Reading a minibinder interface on Methanothrix FecC

The surface this binder covers has two parts: an extended strand near the target's N-terminus, and a group of helices bearing both hydrophobic and charged side chains. The target is the iron(III) dicitrate transport system permease protein FecC from Methanothrix, possibly a single domain of it.

Target sequence: MVQIDPDVILQSEPSTKNYTEDELAQLRDEIMSRPELQSAKAVEDGRVFVMSGKITSGIRAIVGELYLAKWLHPQRFEDVDPDVVHRELIDKFYGLELEGAYAFPSSSFLDMEIE

Starting binder, 94 residues: SDSDLRYIKYIKVPDDDDSELARKILLLYKLFKKFLKDDDDDDDDDDDDFEVKKQGKKAGLSLIVPLAKILRRSFLSNNQTKVIKLKDDDDDDS

This is the structural model for those sequences.
């Protein structure tokens, strides 16, 4: 039993590893299915998130913060797409095309769920 | 650093503090986007340092420090949290 009854559950994955969106989704699904968490507010509201350590600190920390901000305030951040911000940052600062997945739910997954 | 670790955070989100943090992050996002557009228009002539291109451009670095400082009191760090380190690591048995 979780003593705090959290509003949000966030699991951070090591920055030294690369992930696919399916791998992040499976990690989230595992948390969502834990019997001891079924009564937690975060699980009941679907506020369970997974994030790579690559976007929780350093230059990319703005990306991690924008994911959390949009997850918690989707209307206030309606015009913000953290997936796009991440690609812009990587392209602009490193001249590279972004590969892999860094957060789940992603912006595209959230848009699909509306439909 | 801590970003190399697997951990799980259980976060309580107080309404009034959460709303102020969200507003600050949105303002910082708008500033960040404006800075990126202005930097595209400027000729970013570097100091002959090849690694600046792969690690970030000079104009972006001048914005990152203020953003990181404000973001330390953001959703990732400022909300009431309980942090549990997960032990699925290859750390030595030392």
């Amino acid at each position: 039993m979780v003593q705090i009854d959290p509003d949000v559950i966030l699991q951070s994955e090591p920055s030294t590893k690369n992930y696919t969106e399916d791998e992040l989704a499976q990690l989230r699904d595992e948390i969502m299915s834990r019997p001891e968490l079924q009564s937690a507010k975060a699980v009941e509201d679907g506020r369970v998130f997974v994030m790579s350590g690559k976007i929780t600190s350093g230059i990319r920390a703005i990306v991690g913060e924008l994911y959390l901000a949009k997850w918690l305030h989707p209307q206030r951040f309606e015009d913000v797409d953290p997936d796009v911000v991440h690609r812009e940052l990587i392209d602009k600062f490193y001249g590279l095309e972004l590969e892999g997945a860094y957060a789940f739910p992603s912006s595209s997954f959230l848009d699909m769920e509306i439909e | 650093s801590d970003s190399d670790l697997r951990y799980i955070k259980y976060i309580k989100v107080p309404d009034d503090d959460d709303s102020e943090l969200a507003r600050k992050i949105l303002l910082l996002y708008k500033l960040f986007k404006k800075f990126l557009k202005d930097d595209d228009d400027d000729d970013d002539d570097d100091d002959d340092d090849f690694e600046v291109k792969k690690q970030g451009k000079k104009a972006g670095l001048s914005l990152i420090v203020p953003l990181a400082k404000i973001l330390r009191r953001s959703f990732l760090s400022n909300n009431q949290t309980k942090v549990i380190k997960l032990k699925d690591d290859d750390d030595d048995d030392s």

All structures here are models, and every verdict on binding comes from calculation, not experiment. Each variant is built on, and compared with, the best design so far, called the template. Replacements are always in the binder.

What does K12→E/L36→D do to the starting design? It is predicted to diminish binding severely, leaving no reliable bound model. In the template, loop residue K12 lies against target I4 and hydrogen-bonds to the backbone of D5, while L36, in the first helix, touches target F93. An acid plausibly suits neither setting, though the two effects cannot be separated.

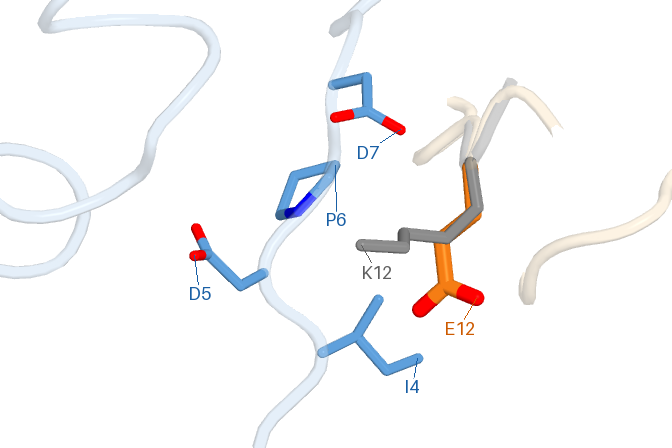
K12→E beside target I4, D5, P6 and D7, with the old side chain gray, the new one orange and target residues blue. Dashes in these pictures mark polar contacts in a single prediction; the discussion ignores those that don't recur across predictions.

How does R6→Q/D40→N/K82→R/L86→M compare? The calculation finds little difference, so the template stays. Binder Q6 trades a salt bridge with target E13 for a hydrogen bond, and R82 still meets target I4. N40 gives up the salt bridge to target K92, and M86 leaves target Q11. These lost contacts appear dispensable, or are offset elsewhere.

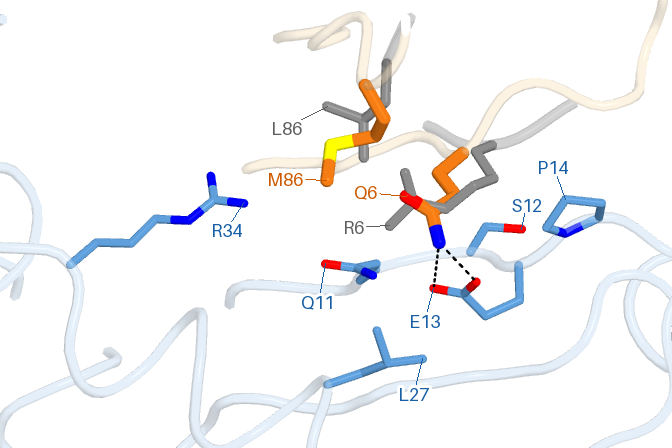
R6→Q and L86→M with target Q11, S12, E13 and P14.

What comes of F35→L/S74→T? This variant outperforms in silico and becomes the template. In the second helix, T74 hydrogen-bonds to target E65 just as serine did, and binder position 35 has no lasting contact before or after. The contacts do not explain the gain.

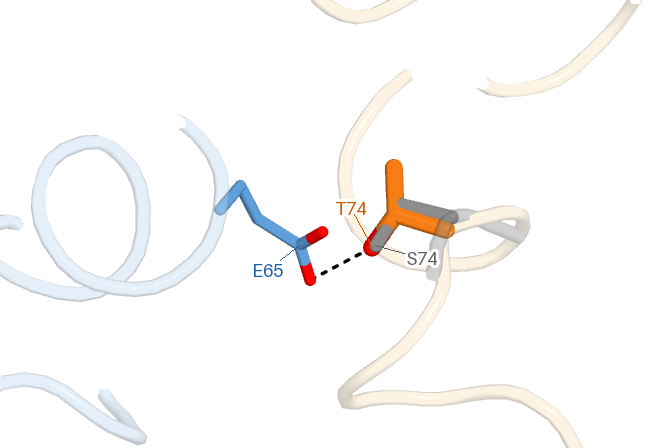
S74→T next to target E65.

What about L5→H/Y10→V/D18→Y/L76→Q? The calculation disfavors it. On the binder's first strand, the smaller V10 still reaches target P6 but loses I9. Y18 rests on target H73 without aspartate's hydrogen bond, and polar Q76 abandons target G64 and E65. Binder position 5 remains peripheral. Reduced packing at 10 and 76 is a likely cost.

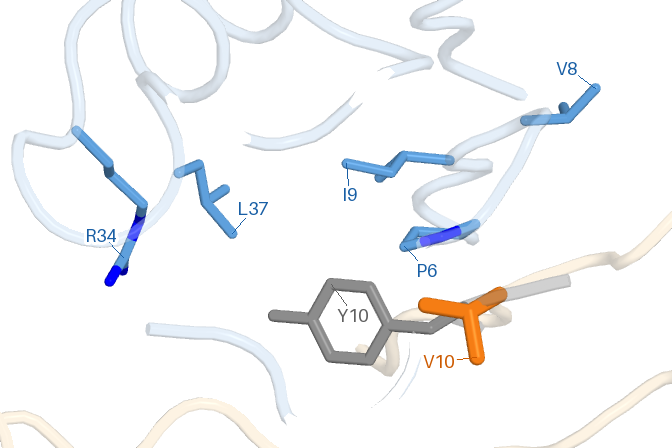
Y10→V near target P6, V8 and I9.

How does K12→N/D18→P/L26→H/L36→Y fare? It is far inferior by the score, and the binder has no dependable placement. The replacements disturb binder K12 at target I4 and D5, D18 at H73, L26 at F77, and L36 at E88 and K92. Polar histidine may fit poorly against F77, and tyrosine may crowd its site, but neither is tested alone.

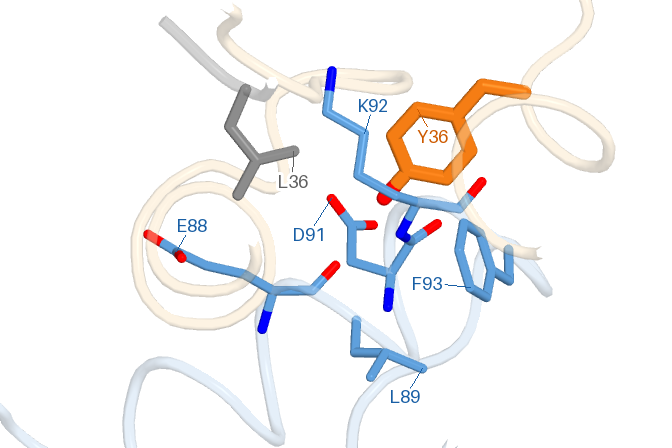
L36→Y, laid onto the template's pose, near target E88, K92 and F93.

What follows from F32→P/L76→W? The pair is expected to hurt greatly, and no convincing complex forms in the model. Binder F32 had covered target V85 and L89; proline removes that ring and tends to break helices. Tryptophan may also be too large for leucine's place against target G64 and E65.

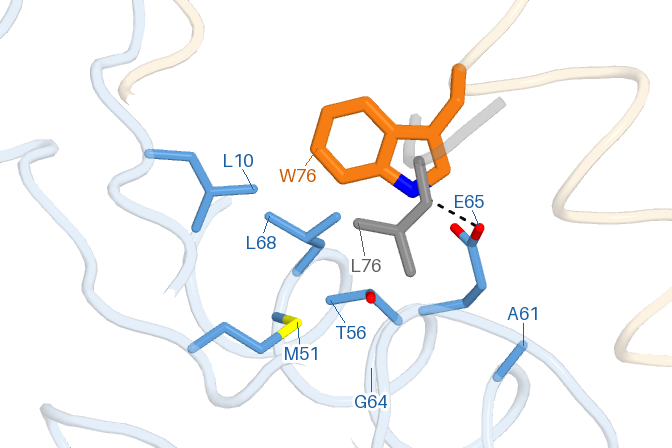
L76→W among target T56, G64, E65 and L68.

What is the effect of R6→A/Y7→R/A22→F/L26→A? The variant underperforms by a wide margin in silico. Binder A6 loses the salt bridge to target E13, and R7 keeps its backbone bond to target S12 but no longer packs there. F22 shifts from target R76 toward A69 and L72, while A26 still touches F77. Binder S3 and D4 also lose hydrogen bonds to target S15, suggesting a loosened N-terminal segment.

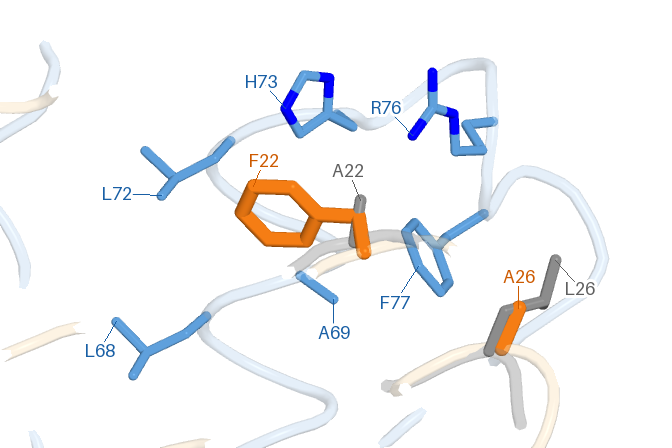
A22→F and L26→A facing target A69, L72, H73, R76 and F77.

Where does L5→F/K9→N/I11→G/L63→I rank? It is strongly disfavored by the calculation, with no trustworthy pose. Binder positions 5 and 63 only graze the target, but K9 pairs its backbone with target L10, and I11 with D7 and V8. Asparagine and glycine are poor strand formers, and glycine also removes the packing on V8, so weakened strand pairing is a reasonable inference.

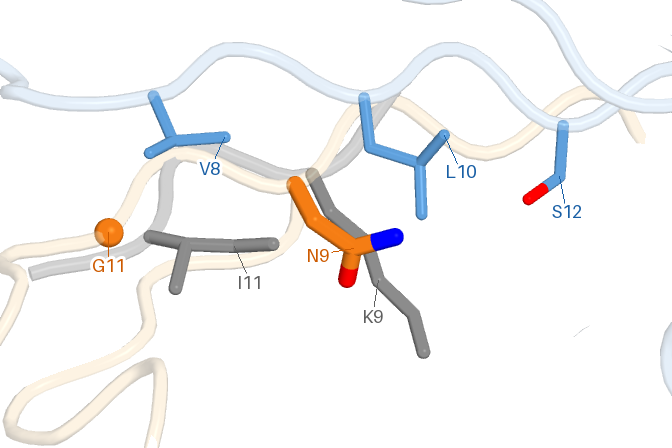
I11→G and K9→N along target V8, L10 and S12.

And D4→M/Y7→D/K12→H/K82→V? Binding is predicted to diminish sharply, and the model cannot settle on a bound arrangement. Methionine cannot make binder D4's side-chain hydrogen bond to target S15, aspartate removes the ring lying on target S12, and histidine lacks lysine's reach toward target D5. Binder K82 only brushed target M1, making it a less likely cause.

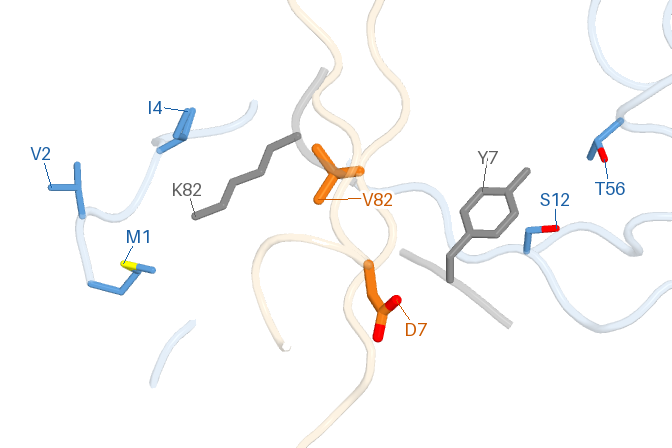
K82→V and Y7→D, laid onto the template's pose, with target M1, I4 and S12.

How is K9→W/V13→K/R23→Y/F32→I judged? It is inferior by the score. Binder W9 adds packing on target L10 and S12, but K13 puts a positive charge near target R47. I32 touches target I62 instead of V85 and L89, and binder position 23 contributes little either way. Repulsion and the missing aromatic ring may outweigh the added packing.

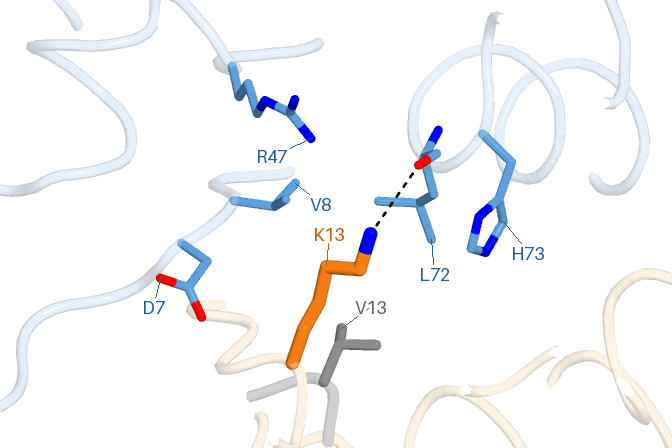
V13→K near target D7 and R47.

What happens with D2→L/L28→S? Predicted binding is essentially unchanged, and the template is kept. Binder position 2 stays clear of the target. S28 largely gives up leucine's contact with target I62, which binder L71 picks up, so a hydrophobic side chain at 28 seems optional.

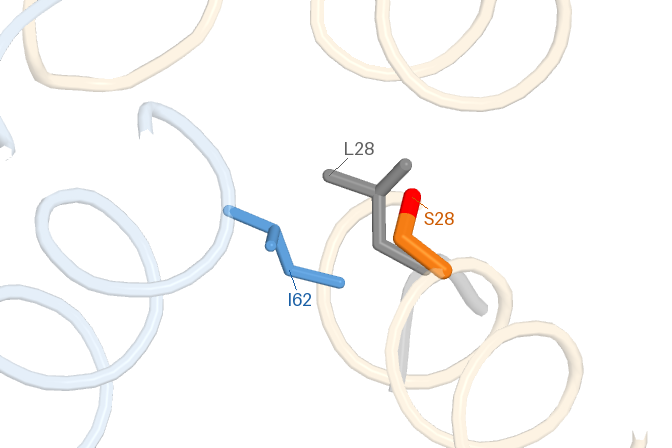
L28→S beside target I62.

How does D4→G/K9→R/L36→I/T74→I turn out? It underperforms in silico. Binder R9 gains packing on target L10, but G4 loses the hydrogen bond to target S15, and I74, lacking a hydroxyl, loses the one to E65. I36 keeps target K92 but not E88. The missing polar contacts could account for the decline.

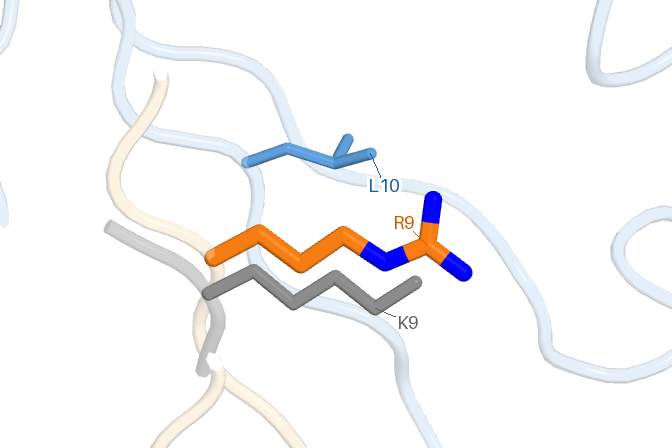
K9→R beside target L10.

What does S3→A/A22→I/R72→M/F75→L bring? It is favored by the calculation and takes over as template. Binder R72 had no stable contact, whereas M72 lies against target E65 and L68. L75 adds target A69 to L68 and L72, though it loses a backbone bond to E65. I22 keeps alanine's neighbors, and A3 bonds to target S15 through the backbone. Better hydrophobic fit is a plausible reason, with no single replacement isolated.

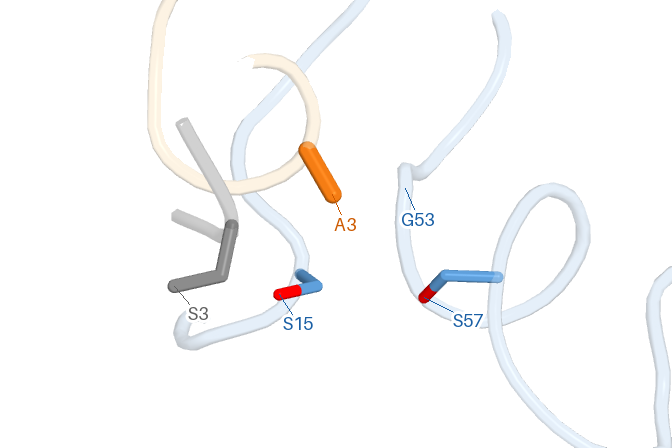
S3→A with target S15, G53 and S57.

What is the verdict on Y29→F/K54→I? These replacements are expected to hurt. Without its hydroxyl, binder residue 29 keeps target L66 but moves from V80 and V85 toward I62, E65 and F77. Nearby, binder I25 loses target E65 and A69. Binder position 54 is marginal in both designs, so the repositioned ring is the likelier cause.

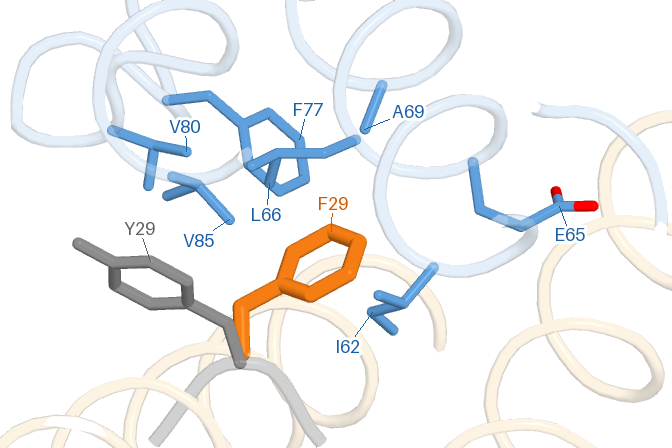
Y29→F among target I62, L66, F77, V80 and V85.

How does I25→T/L28→F/L36→M/K58→L perform? It is predicted to diminish binding. The more polar binder T25 keeps target F77 but loses E65 and A69. F28 leaves target I62, M36 holds only K92, and L58 moves from target Y94 to F93. Thinner packing along the binder's first helix probably matters.

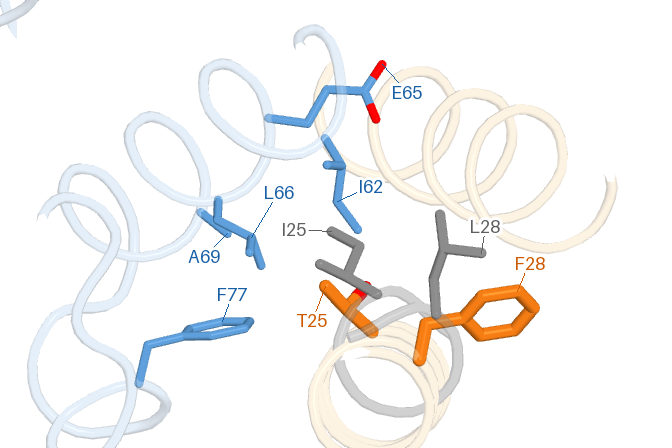
I25→T and L28→F opposite target I62, E65, A69 and F77.

What results from K9→F/D15→K/L28→S/N79→E? This variant is superior by the score and becomes the template. Binder F9 preserves both backbone pairing and packing with target L10, and S28 exchanges contact with target I62 for a hydrogen bond to E65. K15 and E79 make no persistent contact. The new bond may help, but L28→S brought no gain in its earlier setting, so the credit is uncertain.

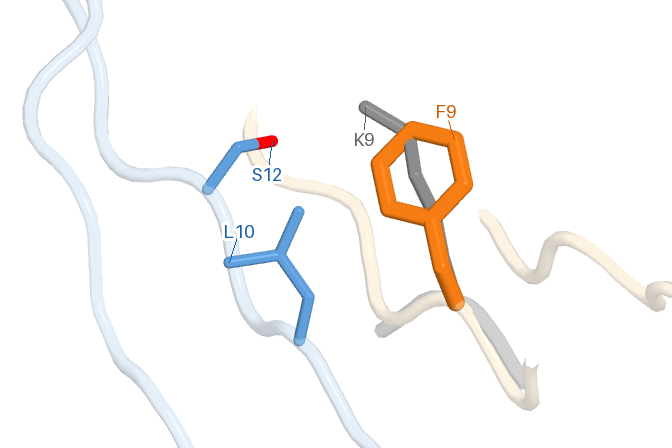
K9→F beside target L10 and S12.

That variant is the best overall. It is predicted to bind far better than the starting design, through a confidently modelled interface.

Final binder: SDADLRYIFYIKVPKDDDSELIRKILLSYKLFKKLLKDDDDDDDDDDDDFEVKKQGKKAGLSLIVPLAKILMRTLLSNEQTKVIKLKDDDDDDS

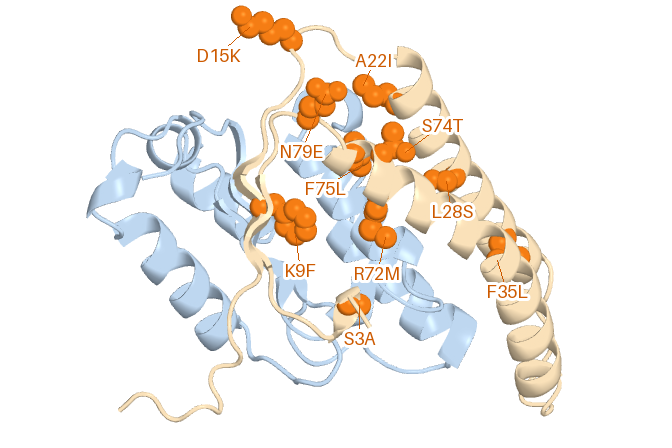
The final complex, with the target pale blue, the binder pale orange and side chains that differ from the start as orange spheres.

Because replacements came in groups, preferences at single positions remain inferences. Along the target strand, the predictions favor backbone pairing through binder Y7, F9 and I11, with aromatic Y10 over target P6 and I9. They favor D4 for its hydrogen bond to target S15, and K12 against target I4 and D5: every variant replacing that lysine lost its pose.

On the target helices, the predictions favor hydrophobic side chains of fitting size. Binder I22, I25 and L26 surround target F77; Y29 and F32 cover L66, V85 and L89; L36 meets K92 and F93; and M72, L75 and L76 gather on L68. Polar contacts supplement these, with binder S28 bonding to target E65 and binder R6 and K33 pairing with target E13 and E88. The calculations argue against glycine in the pairing strand, proline in the first helix, a positive charge near target R47, and the substitutes tried for binder L36 and L76.